# Reshaping a minibinder for cytidine deaminase

Our target is cytidine deaminase from Gammaproteobacteria.

Here is the target sequence: MDKLTSNMINEAHKVLVNAYAPYSKFSVAACICTDKNNFYTGVNVENISYGLTTCAEVSAICNMVTAGERKIKSIVVLAANNLLCSPCGACRQRIHEFSSSDTMVHLCNKETIFHSITINELLPLAFDFNP

And here is the starting minibinder: GGFLVLQNMTEEELRRFRRLAQIARDAAENGVEIDPEELEEAREEVREALRRNGFEVIADQIVNGLVSSLMNDPEMRQEFLDEVDERRRRQ

A model of the two together, with the target as the first chain:
């Protein structure tokens, strides 16, 4: 794991405790590194009217755009759960809007990177219990 | 592939998974506000089914991940419902 990705995981982990996920009980944090090497974090924020829920990636994107930046170089998506299936790694289109073909997505928990893949090659992960 | 946690579930247990998935679908697709007591009851029924079928150590993690996926991933939600319904027909 390179130093940049390790730093991004640490930044996401710092905010993970602030996630608001009382309905799924599944906390997620994200950290964006822009093409200017600035970091922007976000957490999921659920709502009792679930369609109003904001995923961690969107929270981070909103922070990035609010700060005046629009280009994602890489993004870490950090789940509190240690299962191999990432819920809603399918926010691909939301990340893609601000990405190039080389933008990297790292799906991980605090200890392990499960997948490192370009945004264009990102596929939904099936829920699989049989290692 | 597939949903390995559903193997060997009884008809009664598959109905518990179906109920949880329906609550998630109503919330995610139909604008129905989550009823926290109903959701918690459905979660506990699935947790119990998982414990009875050998998943007791990770049952909470499975339920949490399942609820999150069912609420946030419409393709996975549909695949899950289809497989639950197919397995129930084979009972």
């Amino acid at each position: 794991m390179d130093k940049l990705t390790s730093n991004m995981i640490n930044e996401a982990h710092k905010v993970l405790v602030n996630a608001y996920a009382p309905y799924s009980k599944f906390s997620v944090a994200a950290c964006i590194c822009t093409d200017k090497n600035n970091f922007y974090t976000g957490v999921n924020v659920e709502n009792i009217s679930y369609g109003l829920t904001t995923c961690a990636e969107v929270s981070a994107i909103c922070n990035m755009v609010t700060a005046g930046e629009r280009k994602i170089k890489s993004i870490v998506v950090l789940a509190a759960n240690n299962l191999l299936c990432s819920p809603c790694g399918a926010c691909r289109q939301r990340i893609h809007e601000f990405s190039s073909s080389d933008t990297m997505v790292h799906l991980c928990n605090k200890e392990t990177i499960f997948h490192s893949i370009t945004i264009n090659e990102l596929l939904p992960l099936a829920f699989d219990f049989n290692p | 592939g597939g949903f390995l946690v559903l193997q060997n579930m009884t008809e009664e247990e598959l109905r518990r998974f179906r109920r949880l998935a329906q609550i998630a679908r109503d919330a995610a697709e139909n604008g129905v506000e989550i009823d926290p007591e109903e959701l918690e009851e459905a979660r506990e029924e699935v947790r119990e089914a998982l414990r009875r079928n050998g998943f007791e150590v990770i049952a909470d993690q499975i339920v949490n991940g399942l609820v999150s996926s069912l609420m946030n991933d419409p393709e996975m939600r549909q695949e899950f419902l289809d497989e639950v319904d197919e397995r129930r027909r084979r009972q």

Nobody has measured binding here; every structure and outcome we discuss is a computed prediction.

## Step 1: Ala27Trp/Ile62Phe/Asn64Gln

We begin with three replacements. Binder Ala27 grazes target Tyr50 and Gly51, binder Ile62 rests against target Phe127 and Phe129, and binder Asn64 touches target Lys25 and hydrogen-bonds to its backbone.

The predicted effect on affinity is strongly detrimental, so the starting design remains the current lead. No reliable binding pose emerges. All three side chains grow, which makes crowding plausible, but we cannot single one out.

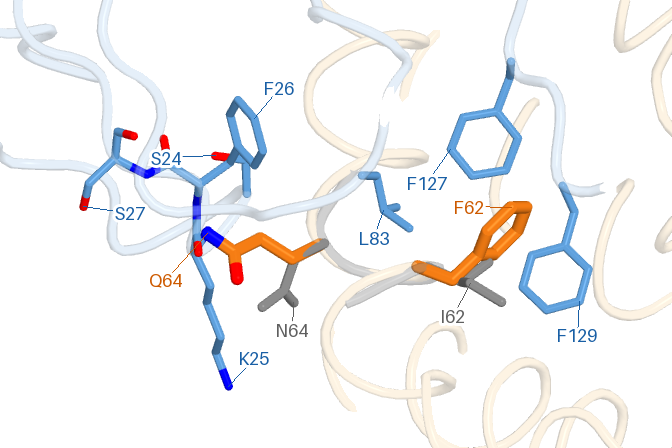
Asn64Gln and Ile62Phe overlaid on the earlier pose near target Lys25, Phe127 and Phe129, with old side chains gray, new ones orange and target residues blue. Here and below, any dashes link polar atoms that lie close in one sampled model; only those that persist from model to model count as bonds in the text.

## Step 2: Ile34Asn/Arg43Ile/Phe55Ala

The binder's loop residue Ile34 nestles against target Tyr23, Ile48 and Tyr50. Binder Arg43, in helix 2, hydrogen-bonds to the backbone of target Ser24, and binder Phe55 brushes target Phe129.

We make these changes, and the outcome for predicted binding is a steep decline. The variant cannot be placed with confidence. Losing hydrophobic packing and a hydrogen bond together may be the cause.

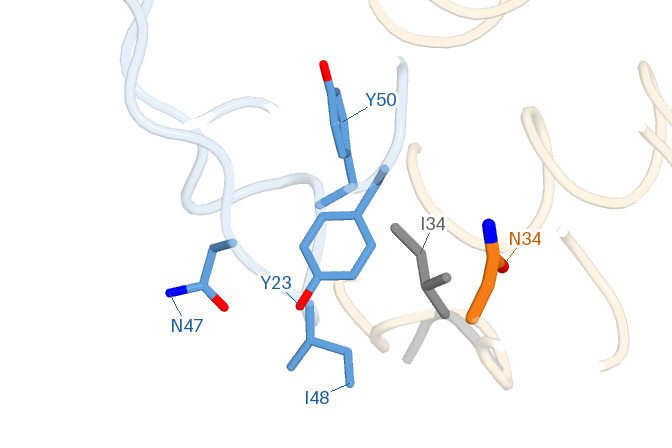
Ile34Asn overlaid on the earlier pose, with target Tyr23, Ile48 and Tyr50.

## Step 3: Ser68His

Now take binder Ser68, a small residue in helix 3 that sits against target Phe26.

It seems from the prediction that Ser68His, placed in the current lead, is favorable to binding, and we carry it forward. Histidine keeps the same partner, although binder Gln61 loses a backbone hydrogen bond to target Asn81. A ring probably offers the target's phenylalanine more surface than serine can.

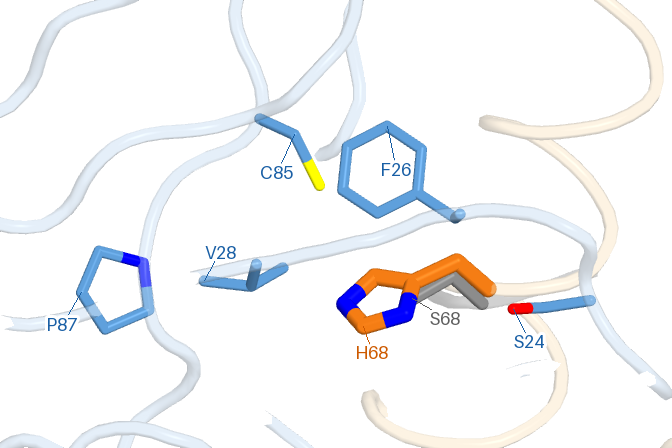
Ser68His with target Ser24, Phe26, Val28 and Cys85.

## Step 4: Ala27Val/Asn64Gln/His68Tyr

Binder Ala27, in helix 1, lies at the fringe of target Tyr50 and Gly51. Binder Asn64 holds the backbone of target Lys25, and our new His68 meets target Phe26.

In the modelled complex, this variant is a sharply affinity-reducing change, and we drop it. There is no trustworthy pose to inspect. Like step 1, it alters binder position 27 and includes Asn64Gln, which is suggestive but isolates neither.

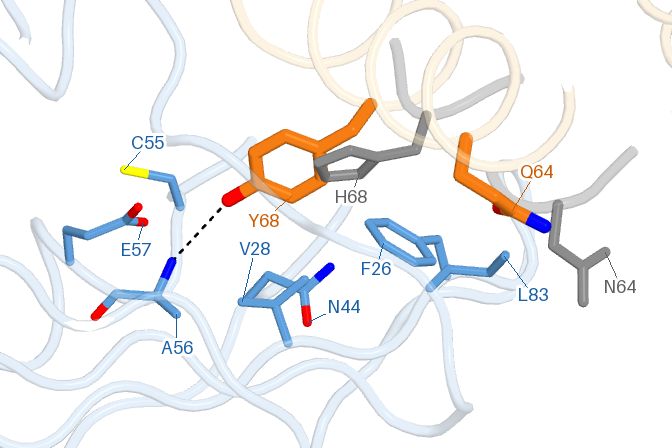
His68Tyr and Asn64Gln with target Phe26, Val28, Asn44 and Leu83.

## Step 5: Glu33Phe

Glu33, in a binder loop, makes only glancing contact with target Ile48 and Ser49.

What Glu33Phe does to predicted binding is essentially nothing, so the current lead stands. The phenylalanine does settle against target Ser49, but that contact apparently adds too little to matter here.

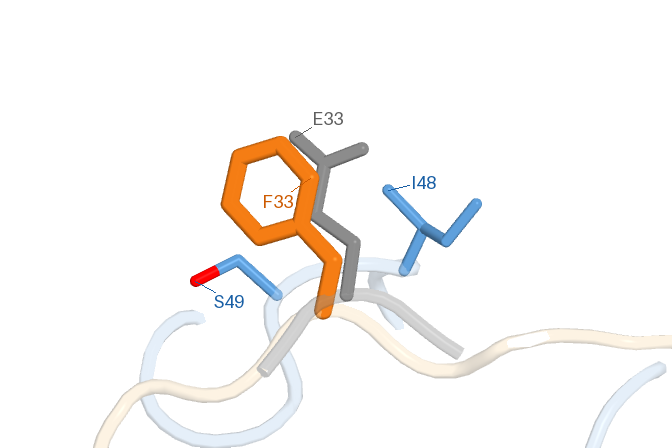
Glu33Phe beside target Ile48 and Ser49.

## Step 6: Leu39Ala/Arg43Ser/Leu66Arg

In the binder's helix 2, Leu39 leans on target Tyr23 while Arg43 engages target Ser24 and Lys25. In helix 3, binder Leu66 just reaches target Phe127.

The expected effect on affinity is severely detrimental, and we keep none of it. The binder finds no convincing position. Shortening two contacting side chains could explain that, as could bringing a charge near an aromatic surface.

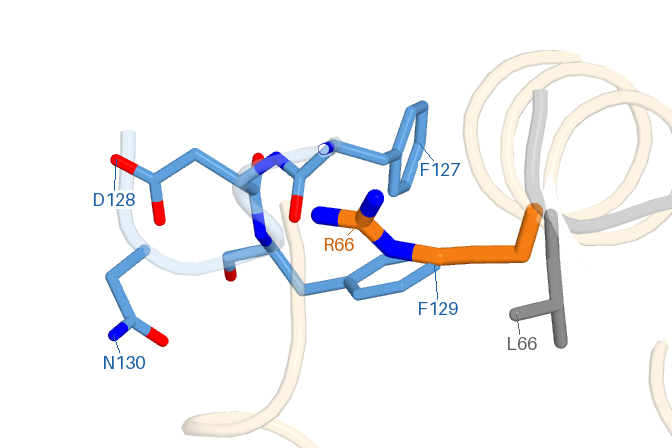
Leu66Arg overlaid on the earlier pose, with target Phe127, Asp128 and Phe129.

## Step 7: His68Trp

We return to binder His68, lying against target Phe26, and exchange its single ring for tryptophan's fused pair.

With this change, the outcome for computed binding is a large decline, so histidine stays. Yet tryptophan touches target Ser24 and Cys85 as well as Phe26. The contacts alone don't explain the loss; perhaps the broad double ring fits only with strain.

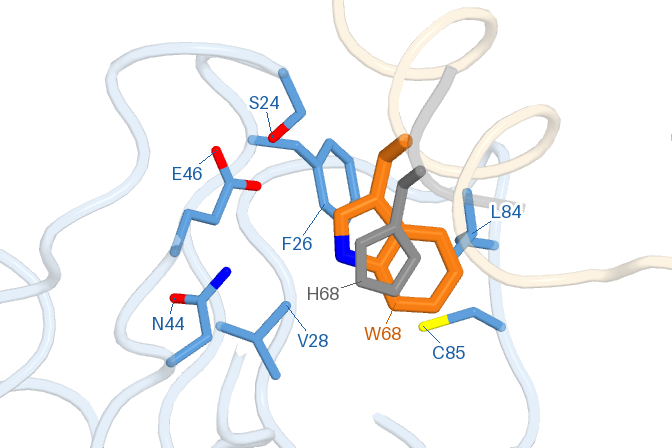
His68Trp with target Ser24, Phe26 and Cys85.

## Step 8: Arg43Lys

Binder Arg43 lies along target Lys25, despite their like charges, and donates a hydrogen bond to the backbone of target Ser24.

Lysine, placed in the current lead, seems highly unfavorable to predicted binding, and we retain arginine. No dependable pose results. Both residues are positive, so charge is evidently not enough. Arginine's reach and its flat, hydrogen-bonding guanidinium group are probably what count.

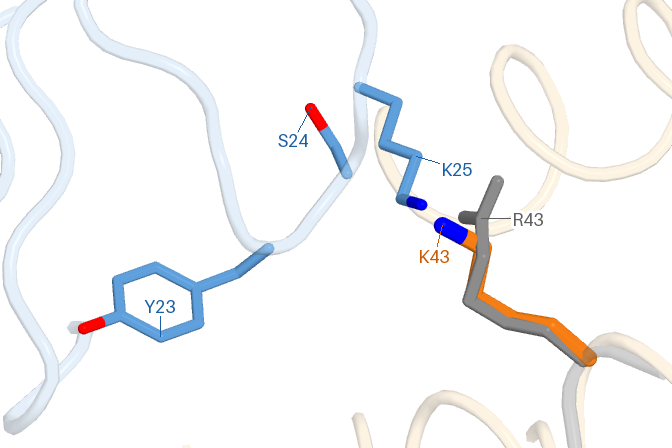
Arg43Lys overlaid on the earlier pose, with target Tyr23, Ser24 and Lys25.

## Step 9: Met76Ile

Over in helix 4, binder Met76 rests on target Phe127.

For the modelled complex, Met76Ile is an affinity-neutral change, and we don't adopt it. Isoleucine gives up that packing and only skims target Leu125 and Ala126, suggesting that the methionine contact contributes little.

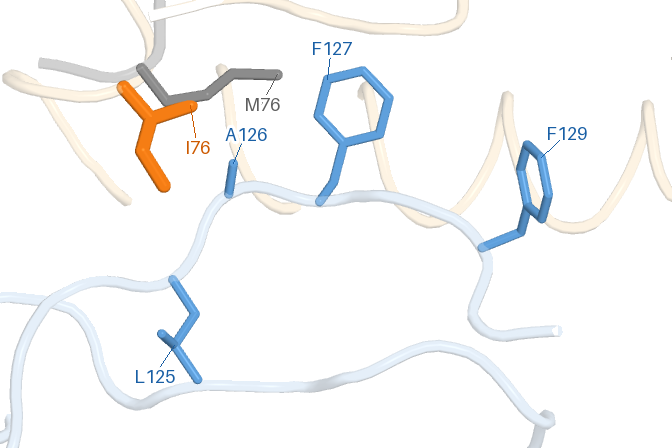
Met76Ile with target Leu125, Ala126 and Phe127.

## Step 10: Glu33Arg/Ile34Ala/Ile62Thr

Binder Glu33 brushes target Ile48 and Ser49, while its neighbor Ile34 fits against target Tyr23, Ile48 and Tyr50. Binder Ile62 contacts target Phe129.

What this variant does to predicted binding is reduce it greatly, and we set it aside. Its placement is uncertain. Trimming two isoleucines may remove needed packing, though we cannot separate that from the charge reversal.

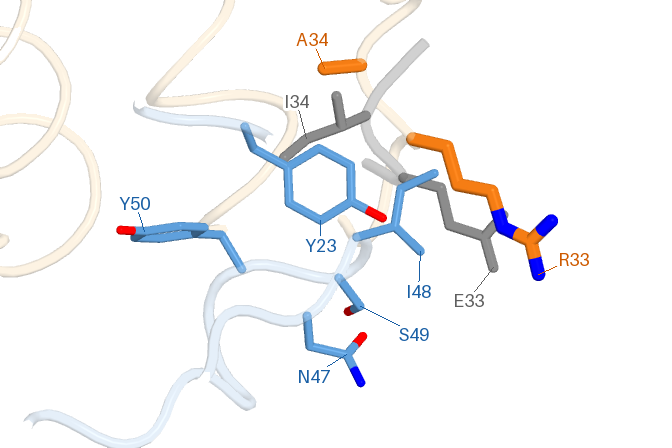
Ile34Ala and Glu33Arg with target Tyr23, Ile48, Ser49 and Tyr50.

## Step 11: Leu4Ala/Leu39Val/Arg43Lys

Binder Leu4 lightly touches target Phe129, binder Leu39 meets target Tyr23, and binder Arg43 bonds to the backbone of target Ser24.

The computed effect on affinity is heavily detrimental, so the current lead holds. We get no credible pose. Arg43Lys did comparable harm alone and could account for this, leaving us little evidence about either leucine.

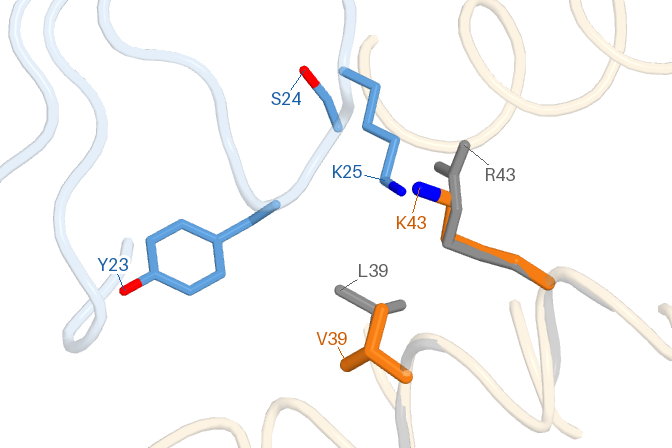
Arg43Lys and Leu39Val overlaid on the earlier pose, with target Tyr23, Ser24 and Lys25.

## Step 12: Ile34Leu

Consider binder Ile34 by itself. Besides touching target Tyr23, Ile48 and Tyr50, it shares a backbone-to-backbone hydrogen bond with that Ile48.

We swap in leucine, and the outcome for predicted binding is no real change; isoleucine stays. Leucine loses the packing against target Ile48 but preserves both tyrosine contacts and the hydrogen bond, which may be the essential parts.

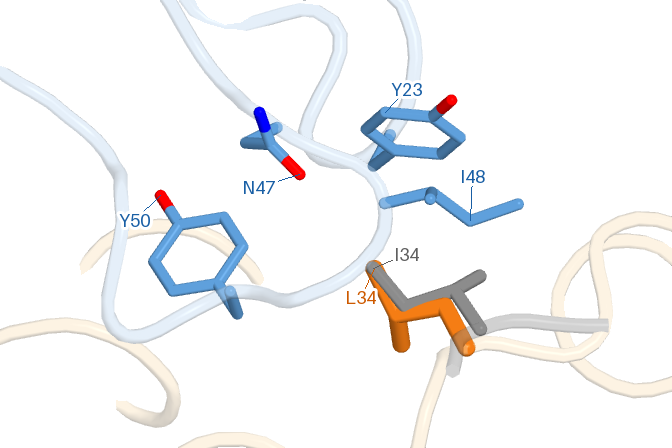
Ile34Leu among target Tyr23, Ile48 and Tyr50.

## Step 13: His68Tyr

Here binder His68, the partner of target Phe26, becomes tyrosine with nothing else altered.

In the current lead, this seems inconsequential for modelled binding, and we keep histidine. Tyrosine reaches target Ser24, Phe26, Val28 and Cys85 without any net gain, so the site appears to accept either single ring. The loss in step 4 therefore probably involves the other replacements, alone or in combination with this one.

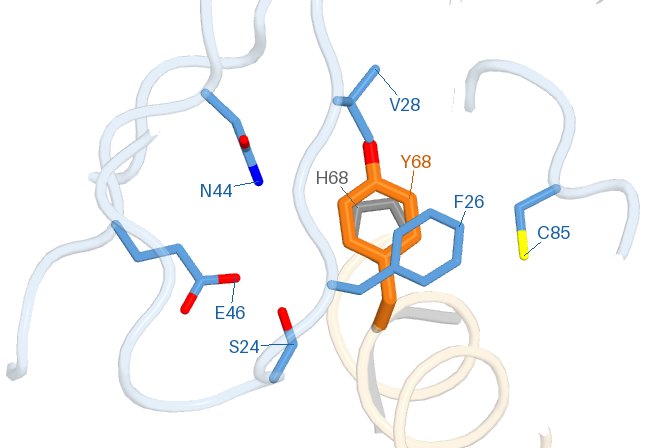
His68Tyr with target Ser24, Phe26, Val28 and Cys85.

## Step 14: Asp73Ala

Binder Asp73 sits in the loop after helix 3, in faint contact with target Cys88 and Leu125.

For the predicted complex, Asp73Ala is an affinity-reducing change, and we leave it behind. Alanine makes no lasting target contact, while binder Glu33 gains one with target Ser49. These shifts hardly explain the result. Aspartate may help shape the binder's own loop.

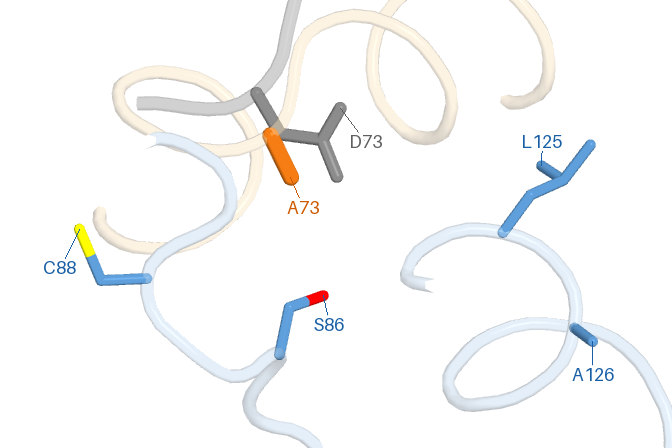
Asp73Ala near target Cys88, Leu125 and Ala126.

## Step 15: Ile62Asp

Back in helix 3, binder Ile62 lies against target Phe129. Aspartate puts a negative charge in its place.

What Ile62Asp does to predicted binding is improve it, and it joins the current lead. Aspartate touches target Leu83 as well as Phe129. Elsewhere, binder Arg43 gains a hydrogen bond to the backbone of target Tyr23, binder Phe55 meets target Pro131, and binder Ile58 meets target Phe129. Binder Gln61 loses its packing against target Asn81.

A carboxylate is an odd match for hydrophobic neighbors, so the benefit may come from a subtle reseating of the whole binder.

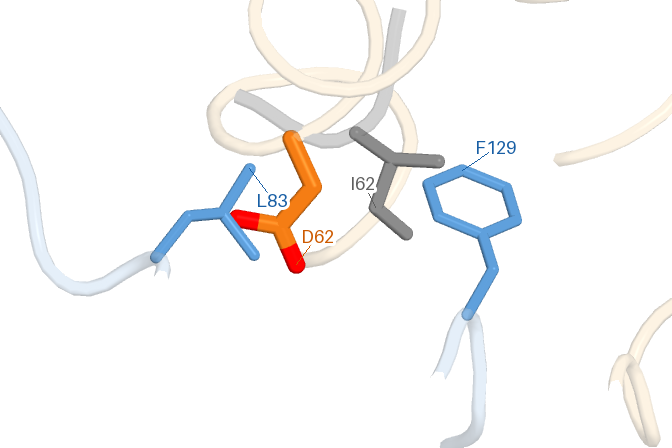
Ile62Asp with target Leu83 and Phe129.

## Step 16: Ala28Val/Glu33Phe/Met71Leu

Binder Ala28, in helix 1, scarcely reaches target Tyr50, while binder Met71 presses on that ring from helix 3. Binder Glu33 now rests against target Ile48.

The predicted effect on affinity is beneficial, and all three replacements go forward. Binder Val28 packs against target Tyr50, binder Phe33 covers target Ile48 and Ser49, and binder Leu71 touches target Ser24 and Tyr50. A snugger hydrophobic setting for the tyrosine is a plausible reason. Glu33Phe alone was neutral in an earlier design, but we cannot assign the credit here.

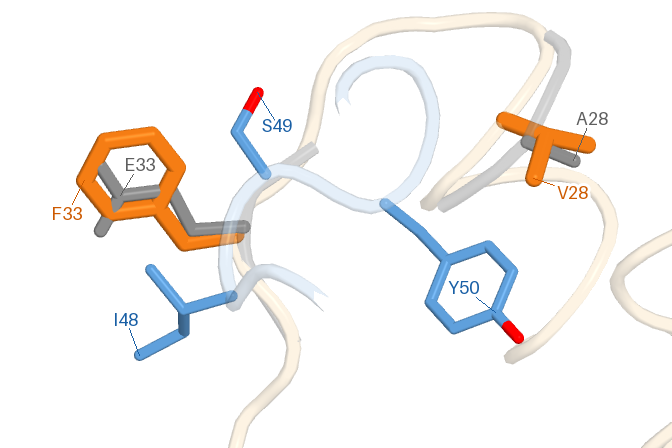
Glu33Phe and Ala28Val with target Ile48, Ser49 and Tyr50.

## Step 17: Gly1Ala/Glu40Met/Leu66Ile

Binder Gly1 has no stable target contact. Binder Glu40, in helix 2, forms a salt bridge with target Lys25, and binder Leu66 now spans target Phe127 and Phe129.

We make the changes, and the outcome for expected binding is a decline, so the current lead stays. Neither the alanine nor the methionine holds the target, and the isoleucine keeps only target Phe127. Binder Leu4 picks up target Phe129, and binder Arg43's charge is no longer close to target Lys25. The lost salt bridge, the thinner packing, or both may outweigh those gains.

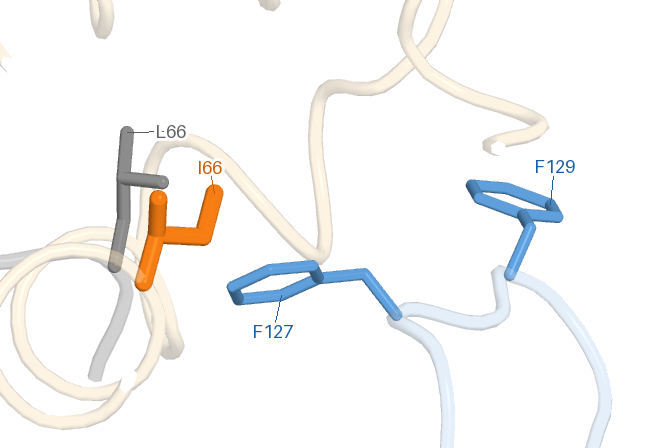
Leu66Ile beside target Phe127 and Phe129.

## Step 18: Leu71Ala

Binder Leu71 contacts target Ser24 and Tyr50, and alanine shortens it to a methyl group.

Placed in the current lead, Leu71Ala seems very unfavorable to predicted binding, and we keep leucine. The variant has no well-defined pose. Since both methionine and leucine support an interface, this position probably needs hydrophobic bulk.

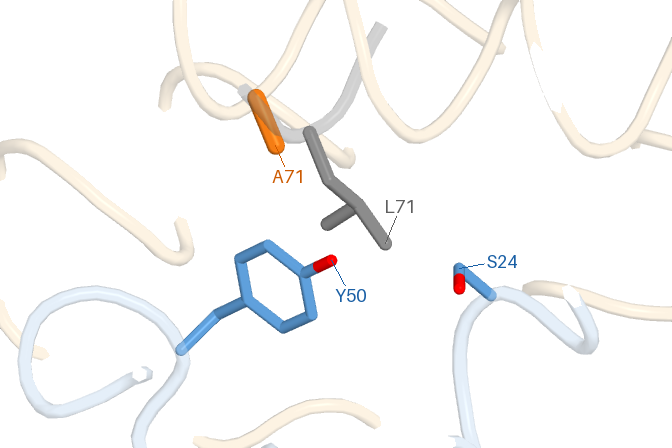
Leu71Ala with target Ser24 and Tyr50.

## What this target wants

Our best design is the one from step 16. It carries Ala28Val/Glu33Phe/Ile62Asp/Ser68His/Met71Leu, has a confidently modelled interface, and is predicted to bind far better than the start.

Here is its sequence: GGFLVLQNMTEEELRRFRRLAQIARDAVENGVFIDPEELEEAREEVREALRRNGFEVIADQDVNGLVHSLLNDPEMRQEFLDEVDERRRRQ

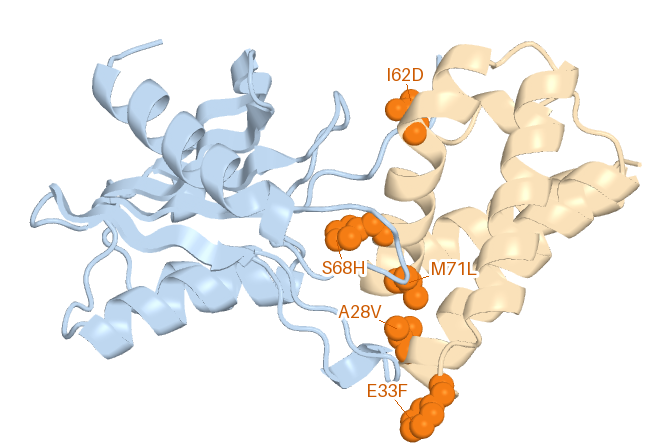
The whole final complex, with the target pale blue, the binder pale orange and side chains that differ from the start as orange spheres.

So what do the predictions favor? First, they favor hydrophobic packing around target Tyr23, Ile48 and Tyr50. That means isoleucine or leucine at binder position 34 and a substantial side chain such as leucine at 71. Binder Val28 and Phe33 belong to this cluster too, though their benefit appears only together with Leu71.

Second, along target residues 23 to 26, they favor arginine at binder position 43 for backbone hydrogen bonds, and a single ring, histidine or tyrosine, at 68. Binder Leu39, Glu40 and Asn64 also engage this stretch and look worth keeping, although none was changed alone.

Third, the best model covers target Phe127 and Phe129 with nonpolar binder residues, including Ile58 and Leu66. Beside them, the predictions prefer aspartate to isoleucine at binder position 62, while 76 accepts methionine or isoleucine.

Finally, they argue against giving the binder lysine at 43, tryptophan at 68, or alanine at 71 or 73. On this target, a side chain can keep its charge, or touch more neighbors, and still weaken predicted binding.